# Tuning an antibody Fv against ribosomal protein bS6

The target was the small ribosomal subunit protein bS6 from Candidatus Nealsonbacteria, or possibly one domain of it.

Target sequence: MKNYQLAVLADPDIVDESAEEIKNKIIASVQNEGGLVISSSKTEKRKLGHPIKGKISAFFFALDISFDPKKISQIKSNLNSEKSILRCMIIIKEMTEERPGKIEAPQKDPEEKKVELEKMDEKIDEILQ

Starting Fv: VH: QVQLVQSGAEVKKPGASVKVSCKASGYTFEKYYMHWVRQAPGQRLEWMGDIFGSPSFVGYNQKFKGRVTITRDTSASTAYMELSSLRSEDTAVYYCARNDKLSLDSWGQGTLVTVSS VL: DIVMTQSPLSLPVTPGEPASISCRSRQSLLNSNGDNLLAWYLQKPGQSPQLLIYKASNRASGVPDRFSGSGSGTDFTLKISRVEAEDVGVYYCFQSNQYPVTFGGGTKLEIK

Structure prediction before any mutation:
Amino acid sequence: MKNYQLAVLADPDIVDESAEEIKNKIIASVQNEGGLVISSSKTEKRKLGHPIKGKISAFFFALDISFDPKKISQIKSNLNSEKSILRCMIIIKEMTEERPGKIEAPQKDPEEKKVELEKMDEKIDEILQ
Amino acid sequence: QVQLVQSGAEVKKPGASVKVSCKASGYTFEKYYMHWVRQAPGQRLEWMGDIFGSPSFVGYNQKFKGRVTITRDTSASTAYMELSSLRSEDTAVYYCARNDKLSLDSWGQGTLVTVSS
Amino acid sequence: DIVMTQSPLSLPVTPGEPASISCRSRQSLLNSNGDNLLAWYLQKPGQSPQLLIYKASNRASGVPDRFSGSGSGTDFTLKISRVEAEDVGVYYCFQSNQYPVTFGGGTKLEIK
């Protein structure tokens, strides 16, 4: 089990209620495959920074999940095959555990972690305006 | 102005299948989920499943796993529900209903399916 | 499955008097957008269900203002301020917060 963020862009031309039902269906699919939905964002209609499948806006939501890394690509593939899904993105979420009485393995420099997080934020901002 | 018109009543024997249709009008069919709900005599309403999208997002109540198939024909604005391996306890009124406002806001007239030997 | 429990099961009412129907869910119906995904339906004799209230407190189009819904989380109430003869039927609560979506057992409202 690894932690992921599943970010979904859905067709802006569907109704708000259908976008919410899509989110709930994806939640059910994750749970049916033995995953855990840790949290979900609001479903919001947002402008895109560049067109995706000819659309300049999309319904956006994100799910924080714990899921089997062997199965995660199948979820992405299934979602990307749906006409109403413009894009599905998987973002790996790492958790750093602090331990008392440290035995430290090599880890990223704090500046490298900061740059990595900023790159992720910039990708999201490029998709969303 | 939203209208859902279902196919007529059916009498079936145990072990057969039934396919109920639901023709929609008055709205853009492909933009909304369509749900199927049944009601056995004297019983509560029971959700069977739903459909949206192309290819379809399809969900089923696990109670019916393996026996229910929900499909649609977008060009005909028509949804279908097929229930196989019918039993006497499948005697019920079967409804289609459109989701709007995260609620089932518009319902078909219902289709009585009677399963008797 | 989210179990939905209604009370009372039967509700005889004198015309002109108020009525109140309770619905409890075993799990919260509050979604991540802040909406309570609870609806109320009336099924009149021989008819399809009709939507009365959506998102716990919003009256559907064409529903008289004597119908009101309230509640949040797990406890919800439908109120009819003055019952009329046309209000006879079975009332159902419904949740759409979690699949499978589920209905309450019903409350039969009758004129006594």

The site centred on a helix presenting acidic Glu17, Glu20 and Glu21 alongside Ser18, Ile22, Asn24 and Lys25, flanked by loops around Ile14, Lys42 and Glu82. Antibody residues are marked VH or VL, and unmarked residues belong to the target. Numbering is sequential along each chain. Nobody measured binding here: structures and outcomes alike were computed.

## Trial 1: VH Phe52Leu

VH Phe52, in CDR-H2, lay against Ile14, Ser18 and Ile22. The predicted effect of changing it to leucine was strongly favorable, and this variant replaced the starting Fv as the reference, the best design so far on which each trial was built.

The leucine kept only Ile14, but VH Lys31 now also reached Ile14, VH Tyr33 reached Ile22 and VH Phe57 reached Lys25. A smaller side chain may have let its neighbours settle closer, outweighing lost hydrogen bonds to the Asp13 and Lys83 backbones.

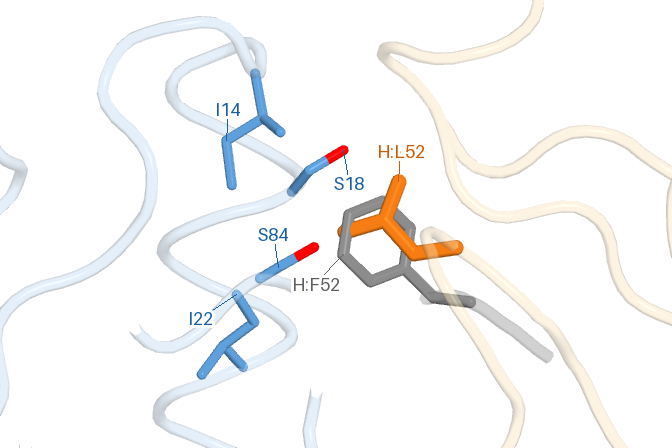
VH Phe52Leu beside Ile14, Ser18, Ile22 and Ser84, with the old side chain gray, the new one orange and target residues blue. Here and below, any dashes link polar atoms that lie close in one sampled model; a bond that most other predictions lack is treated as absent in the text.

## Trial 2: VH Asp50His and VH Phe57Leu

In CDR-H2, VH Asp50 formed a salt bridge with Lys25 while sitting near the like-charged Glu21, and VH Phe57 touched Lys25, Glu82 and Ile85. Compared with the reference, the double mutant showed a large loss of predicted affinity.

The histidine hydrogen-bonded to Glu21, and the leucine met Ile22, Glu82 and Ser84. Lys25, however, lost both the salt bridge and its packing with VH positions 33 and 57. That plausibly explained the drop, though neither mutation could be blamed alone.

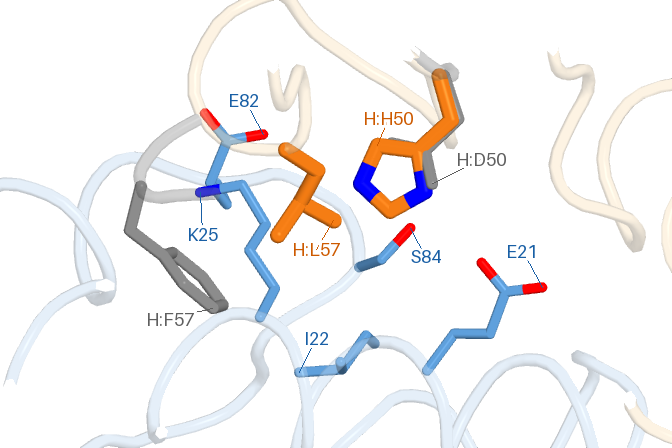
VH Asp50His and VH Phe57Leu near Glu21, Lys25 and Glu82, with the old binder laid onto the new pose.

## Trial 3: VH Asn99Leu

VH Asn99, in CDR-H3, rested against Glu21 and hydrogen-bonded to it. Leucine yielded a binder predicted to grip less firmly than the reference.

The leucine still touched Glu21, as VL Tyr99 now did, but it could not replace the amide's hydrogen bond, and the bond from VH His35 went too. Covering a carboxylate while removing its polar partners was the likely cost.

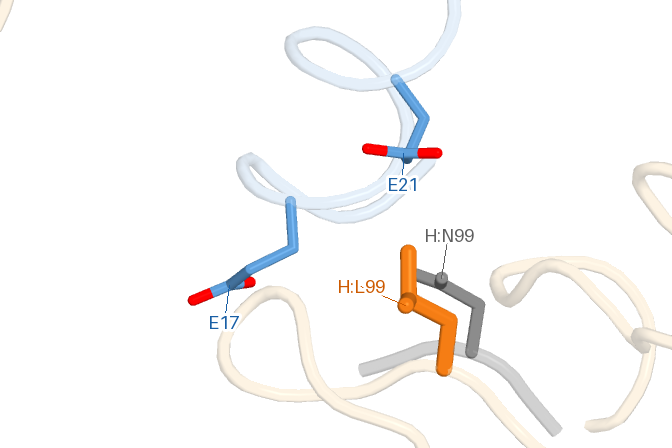
VH Asn99Leu with Glu17 and Glu21.

## Trial 4: VH Gly53Thr and VH Asn99His

VH Gly53, in CDR-H2, had no stable target contact, while VH Asn99 engaged Glu21. According to the model, mutating both probably impaired recognition severely.

The threonine hydrogen-bonded to Glu82 and the histidine lay against Glu17 and Glu21, but VH Leu52 moved from Ile14 to Ser18 and Ile22. Losing the flexible glycine may have reshaped CDR-H2, although the two mutations were not separated.

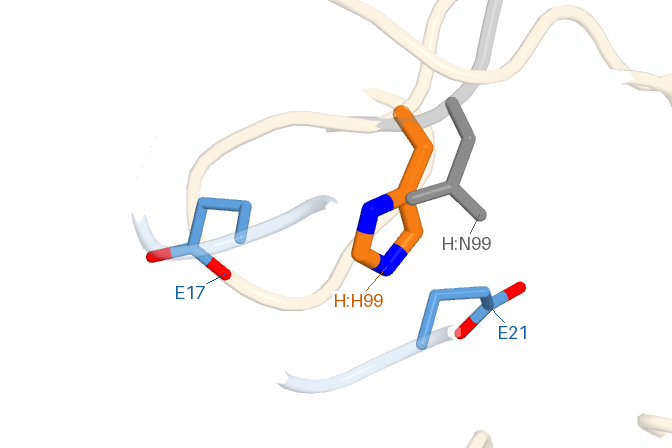
VH Asn99His with Glu17 and Glu21.

## Trial 5: VH Leu102Val

VH Leu102, in CDR-H3, leaned on Glu20. Shortening it to valine had a strongly unfavorable effect on predicted binding.

The variant could not be placed reliably on the target, so no contacts explained the result. Perhaps the shorter, beta-branched side chain could not reach the aliphatic part of Glu20.

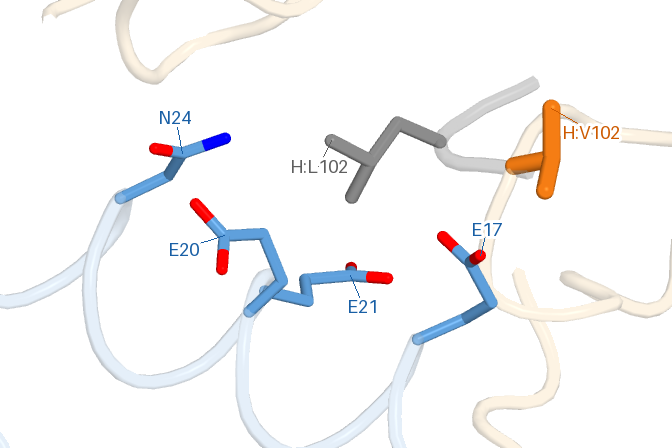
VH Leu102Val laid onto the earlier design's pose, near Glu17, Glu20, Glu21 and Asn24.

## Trial 6: VH Tyr33Glu

VH Tyr33, in CDR-H1, lay across Ser18, Glu21, Ile22 and Lys25. Relative to the reference, the glutamate variant showed a steep fall in computed affinity.

No dependable binding mode emerged. The mutation removed a broad ring from the middle of the interface and would have put an acid beside Glu21, and either could have hurt.

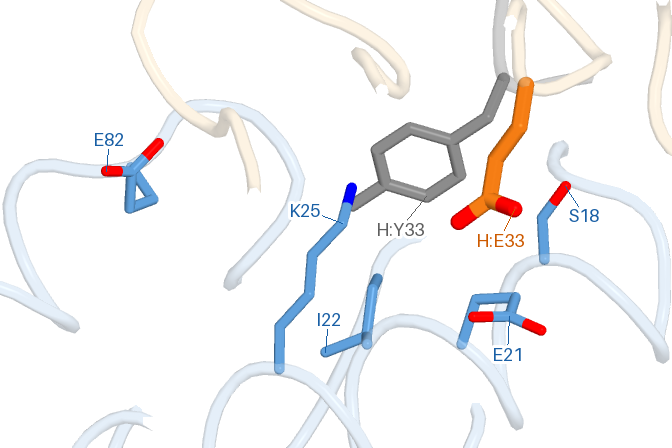
VH Tyr33Glu among Ser18, Glu21, Ile22 and Lys25.

## Trial 7: VH Tyr33Arg and VL Ser32Gly

The same helix-covering tyrosine became arginine, while VL Ser32 in CDR-L1, which hydrogen-bonded to Ser40, became glycine. The pair yielded a binder expected to hold far less firmly than the reference.

Its position on the target was again uncertain. A charge complementary to Glu21 may have been no substitute for the ring, but losing the serine hydroxyl could also have contributed.

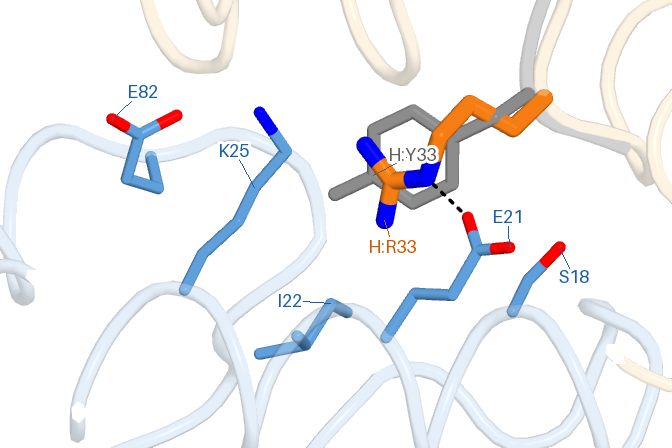
VH Tyr33Arg among Ser18, Glu21, Ile22 and Lys25.

## Trial 8: VH Ser54Pro

VH Ser54, in CDR-H2, made no lasting target contact in the reference. Per the model, proline there probably impaired recognition.

It only grazed Lys83 and Ser84, while VH Leu52 picked up Ile22. These contacts did not explain the loss; proline's restricted backbone may have suited the loop poorly.

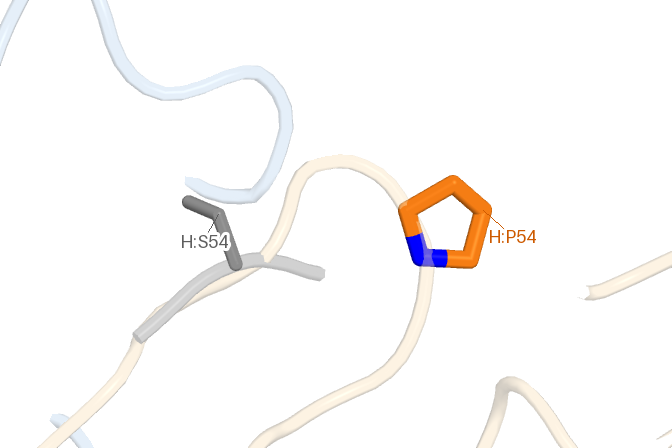
VH Ser54Pro, with the old binder laid onto the new pose and no target residue close enough to draw.

## Trial 9: VH Tyr33Phe

This mutation removed only the hydroxyl from the ring spanning Ser18, Glu21, Ile22 and Lys25. The predicted effect was favorable, and the variant became the reference.

Phenylalanine touched the same residues, so the contacts offered no explanation. Possibly the ring did the useful work, while the hydroxyl had been shedding water without finding a good partner.

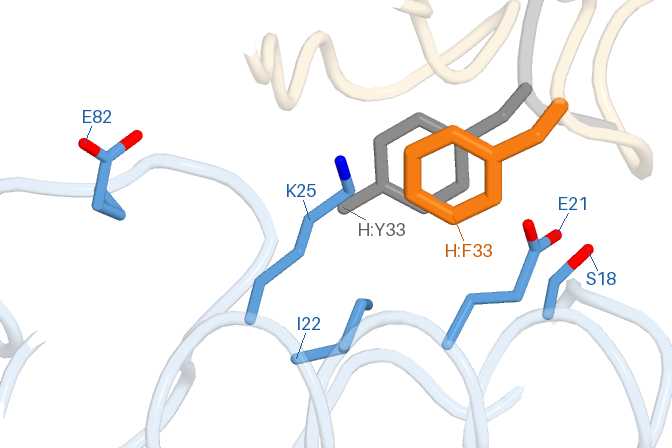
VH Tyr33Phe among Ser18, Glu21, Ile22 and Lys25.

## Trial 10: VH Phe57Leu and VH Asn99Phe

In this reference, VH Phe57 touched Ile22, Lys25, Glu82, Ser84 and Ile85, and VH Asn99 met Glu21 without a hydrogen bond. The binder carrying both mutations showed a gain in predicted affinity and became the reference.

The leucine confined itself to Ile22 and Lys25, while the new ring covered Glu17 and Glu21. VL Asn31 gained a hydrogen bond to Glu20, the VL Ser96 backbone bonded to Asn24, and VL Asn33 reached Lys42. Together, the mutations may have seated both chains better along the helix.

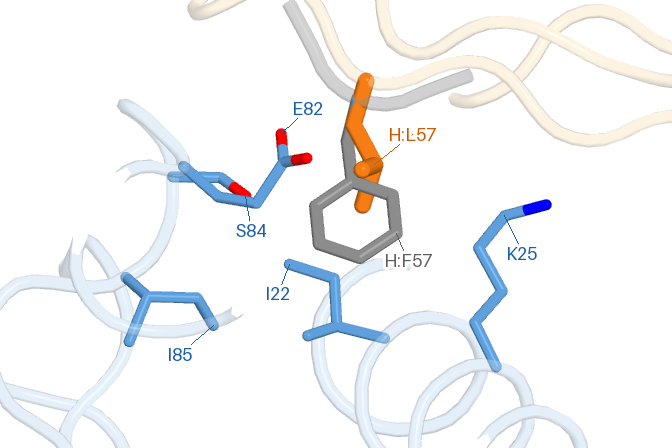
VH Phe57Leu with Ile22, Lys25, Glu82, Ser84 and Ile85.

## Trial 11: VH Phe99Tyr and VL Ser96Asn

VH Phe99 covered Glu17 and Glu21, and VL Ser96, in CDR-L3, bonded to Asn24 through its backbone. Changing both yielded a binder with a much weaker modelled grip than the reference.

The tyrosine kept the ring's contacts, but the asparagine only brushed Asn24. Hydrogen bonds from VH Lys31 to Val15 and from VL Asn31 to Glu20 also disappeared. Extra polar bulk at either position might have disturbed the seating.

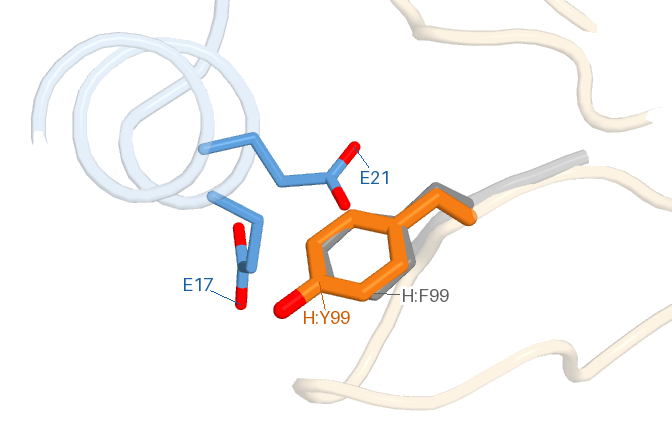
VH Phe99Tyr with Glu17 and Glu21.

## Trial 12: VH His35Ser

VH His35, in CDR-H1, hydrogen-bonded to Glu21. The model suggested that serine there greatly impaired recognition.

The serine made no stable target contact, and VL Asn31 lost its bond to Glu20. Serine was probably too short to reach Glu21, echoing trial 3, where the same histidine bond vanished.

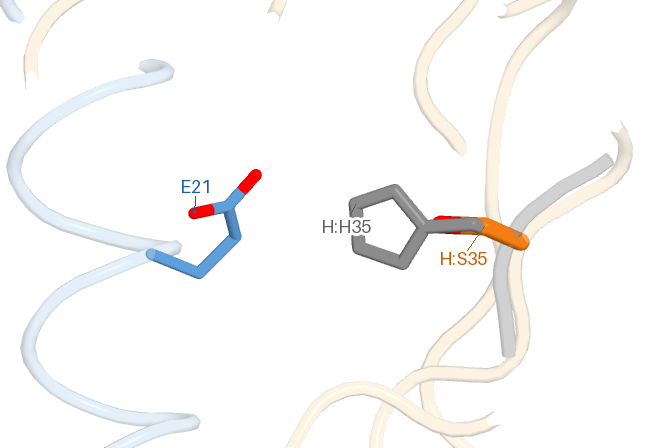
VH His35Ser with Glu21.

## Trial 13: VH Asp100Asn

VH Asp100, in CDR-H3, sat near the negative charge of Glu17. Swapping acid for amide was about neutral for predicted binding, so the reference kept aspartate.

The asparagine scarcely met Glu17. The apparent repulsion may have been weak, perhaps screened by water, leaving little to gain by removing it.

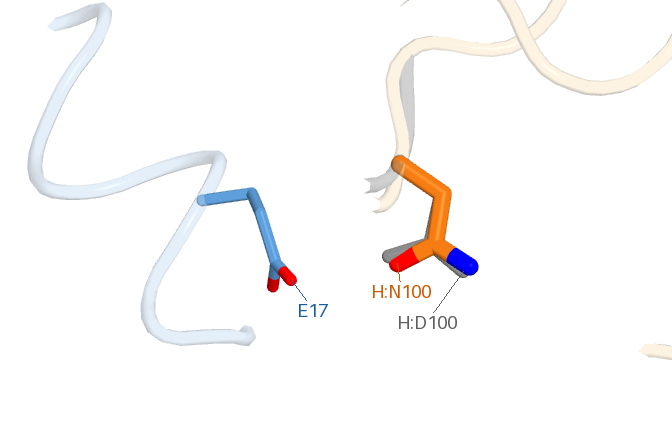
VH Asp100Asn with Glu17.

## Trial 14: VH Phe99Ser

Here the VH Phe99 ring over Glu17 and Glu21 gave way to a small polar side chain. Compared with the reference, the variant lost predicted affinity.

The serine hydrogen-bonded to Glu21 but left Glu17 uncovered. VL Asn33 let go of Lys42 and replaced VL Asn31 as the partner of Glu20, while VH Lys31 lost its backbone bond to Val15. This single change suggested that the ring's packing was worth more here than serine's hydrogen bond.

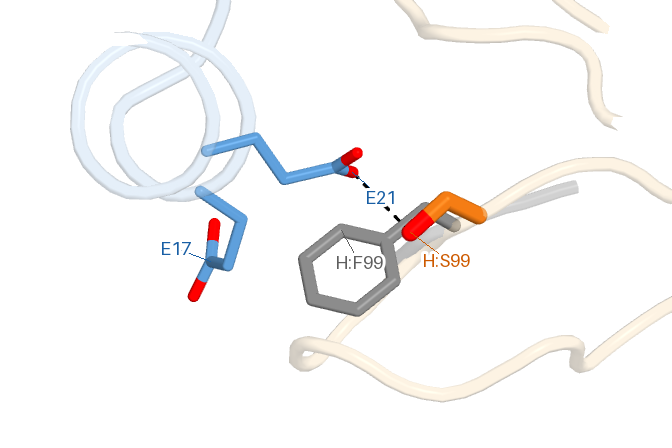
VH Phe99Ser with Glu17 and Glu21.

## Trial 15: VH Phe33Trp and VH Asp100Phe

VH Phe33 spanned Ser18, Glu21, Ile22 and Lys25, and VH Asp100 lay near Glu17. Enlarging both yielded a binder predicted to grip far less firmly than the reference.

The tryptophan kept those contacts and bonded to the Ser18 backbone, and the new phenylalanine met Glu17. VL gained hydrogen bonds to Thr43 and Asn24, while VH Leu57 traded Lys25 for Ser84. The contacts did not readily explain so large a loss; crowding from either ring was one possibility.

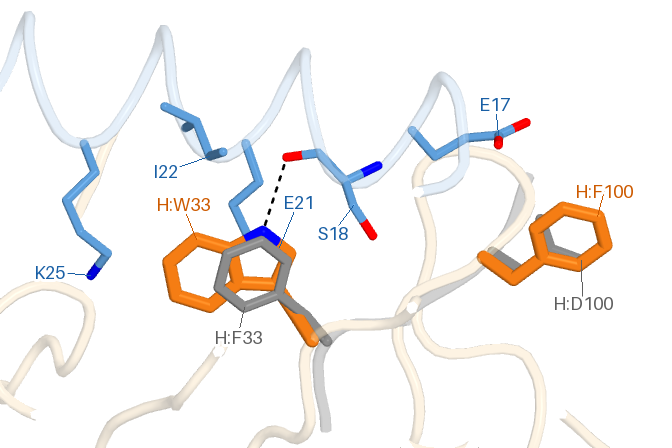
VH Phe33Trp and VH Asp100Phe with Glu17, Ser18, Glu21, Ile22 and Lys25.

## What the predictions favored

The best design came from trial 10 and carried Tyr33Phe, Phe52Leu, Phe57Leu and Asn99Phe, all in VH. Its interface was confidently modelled, and its predicted binding was far better than at the start.

Final Fv: VH: QVQLVQSGAEVKKPGASVKVSCKASGYTFEKYFMHWVRQAPGQRLEWMGDILGSPSLVGYNQKFKGRVTITRDTSASTAYMELSSLRSEDTAVYYCARFDKLSLDSWGQGTLVTVSS VL: DIVMTQSPLSLPVTPGEPASISCRSRQSLLNSNGDNLLAWYLQKPGQSPQLLIYKASNRASGVPDRFSGSGSGTDFTLKISRVEAEDVGVYYCFQSNQYPVTFGGGTKLEIK

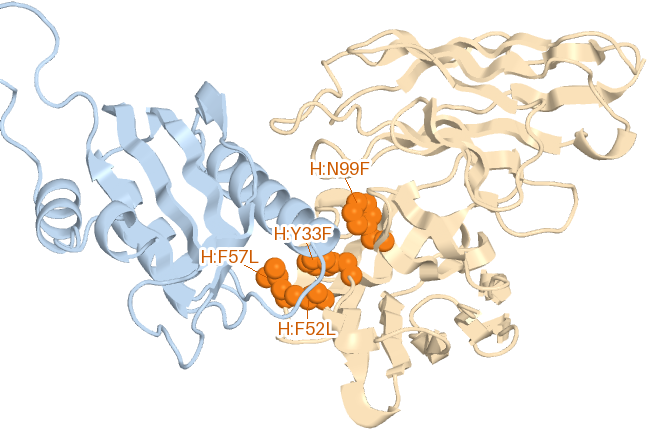
The final complex, with the target pale blue, the binder pale orange and side chains that differ from the start as orange spheres.

The predictions favored well-fitted nonpolar side chains along the helix, despite its many charges. Phenylalanine did best at VH 33, across Ser18, Glu21, Ile22 and Lys25, and at VH 99, over Glu17 and Glu21. Leucine suited VH 52 against Ile14 and VH 102 against Glu17 and Glu20. It also served at VH 57, though that change was never tested alone.

They also favored keeping polar partners for the target's charges, most clearly VH His35 for Glu21. The best design retained VH Asp50 for Lys25 and VL Asn31 for Glu20 as well, although their individual worth was not isolated.

The changes to avoid, on these predictions, were an acid at VH 33, shorter side chains at VH 35 or VH 102, proline at VH 54, and leucine or serine at VH 99. Arginine and tryptophan at VH 33, and histidine and tyrosine at VH 99, fared badly too, but were only tried in pairs. A new hydrogen bond was by itself a poor guide to predicted improvement.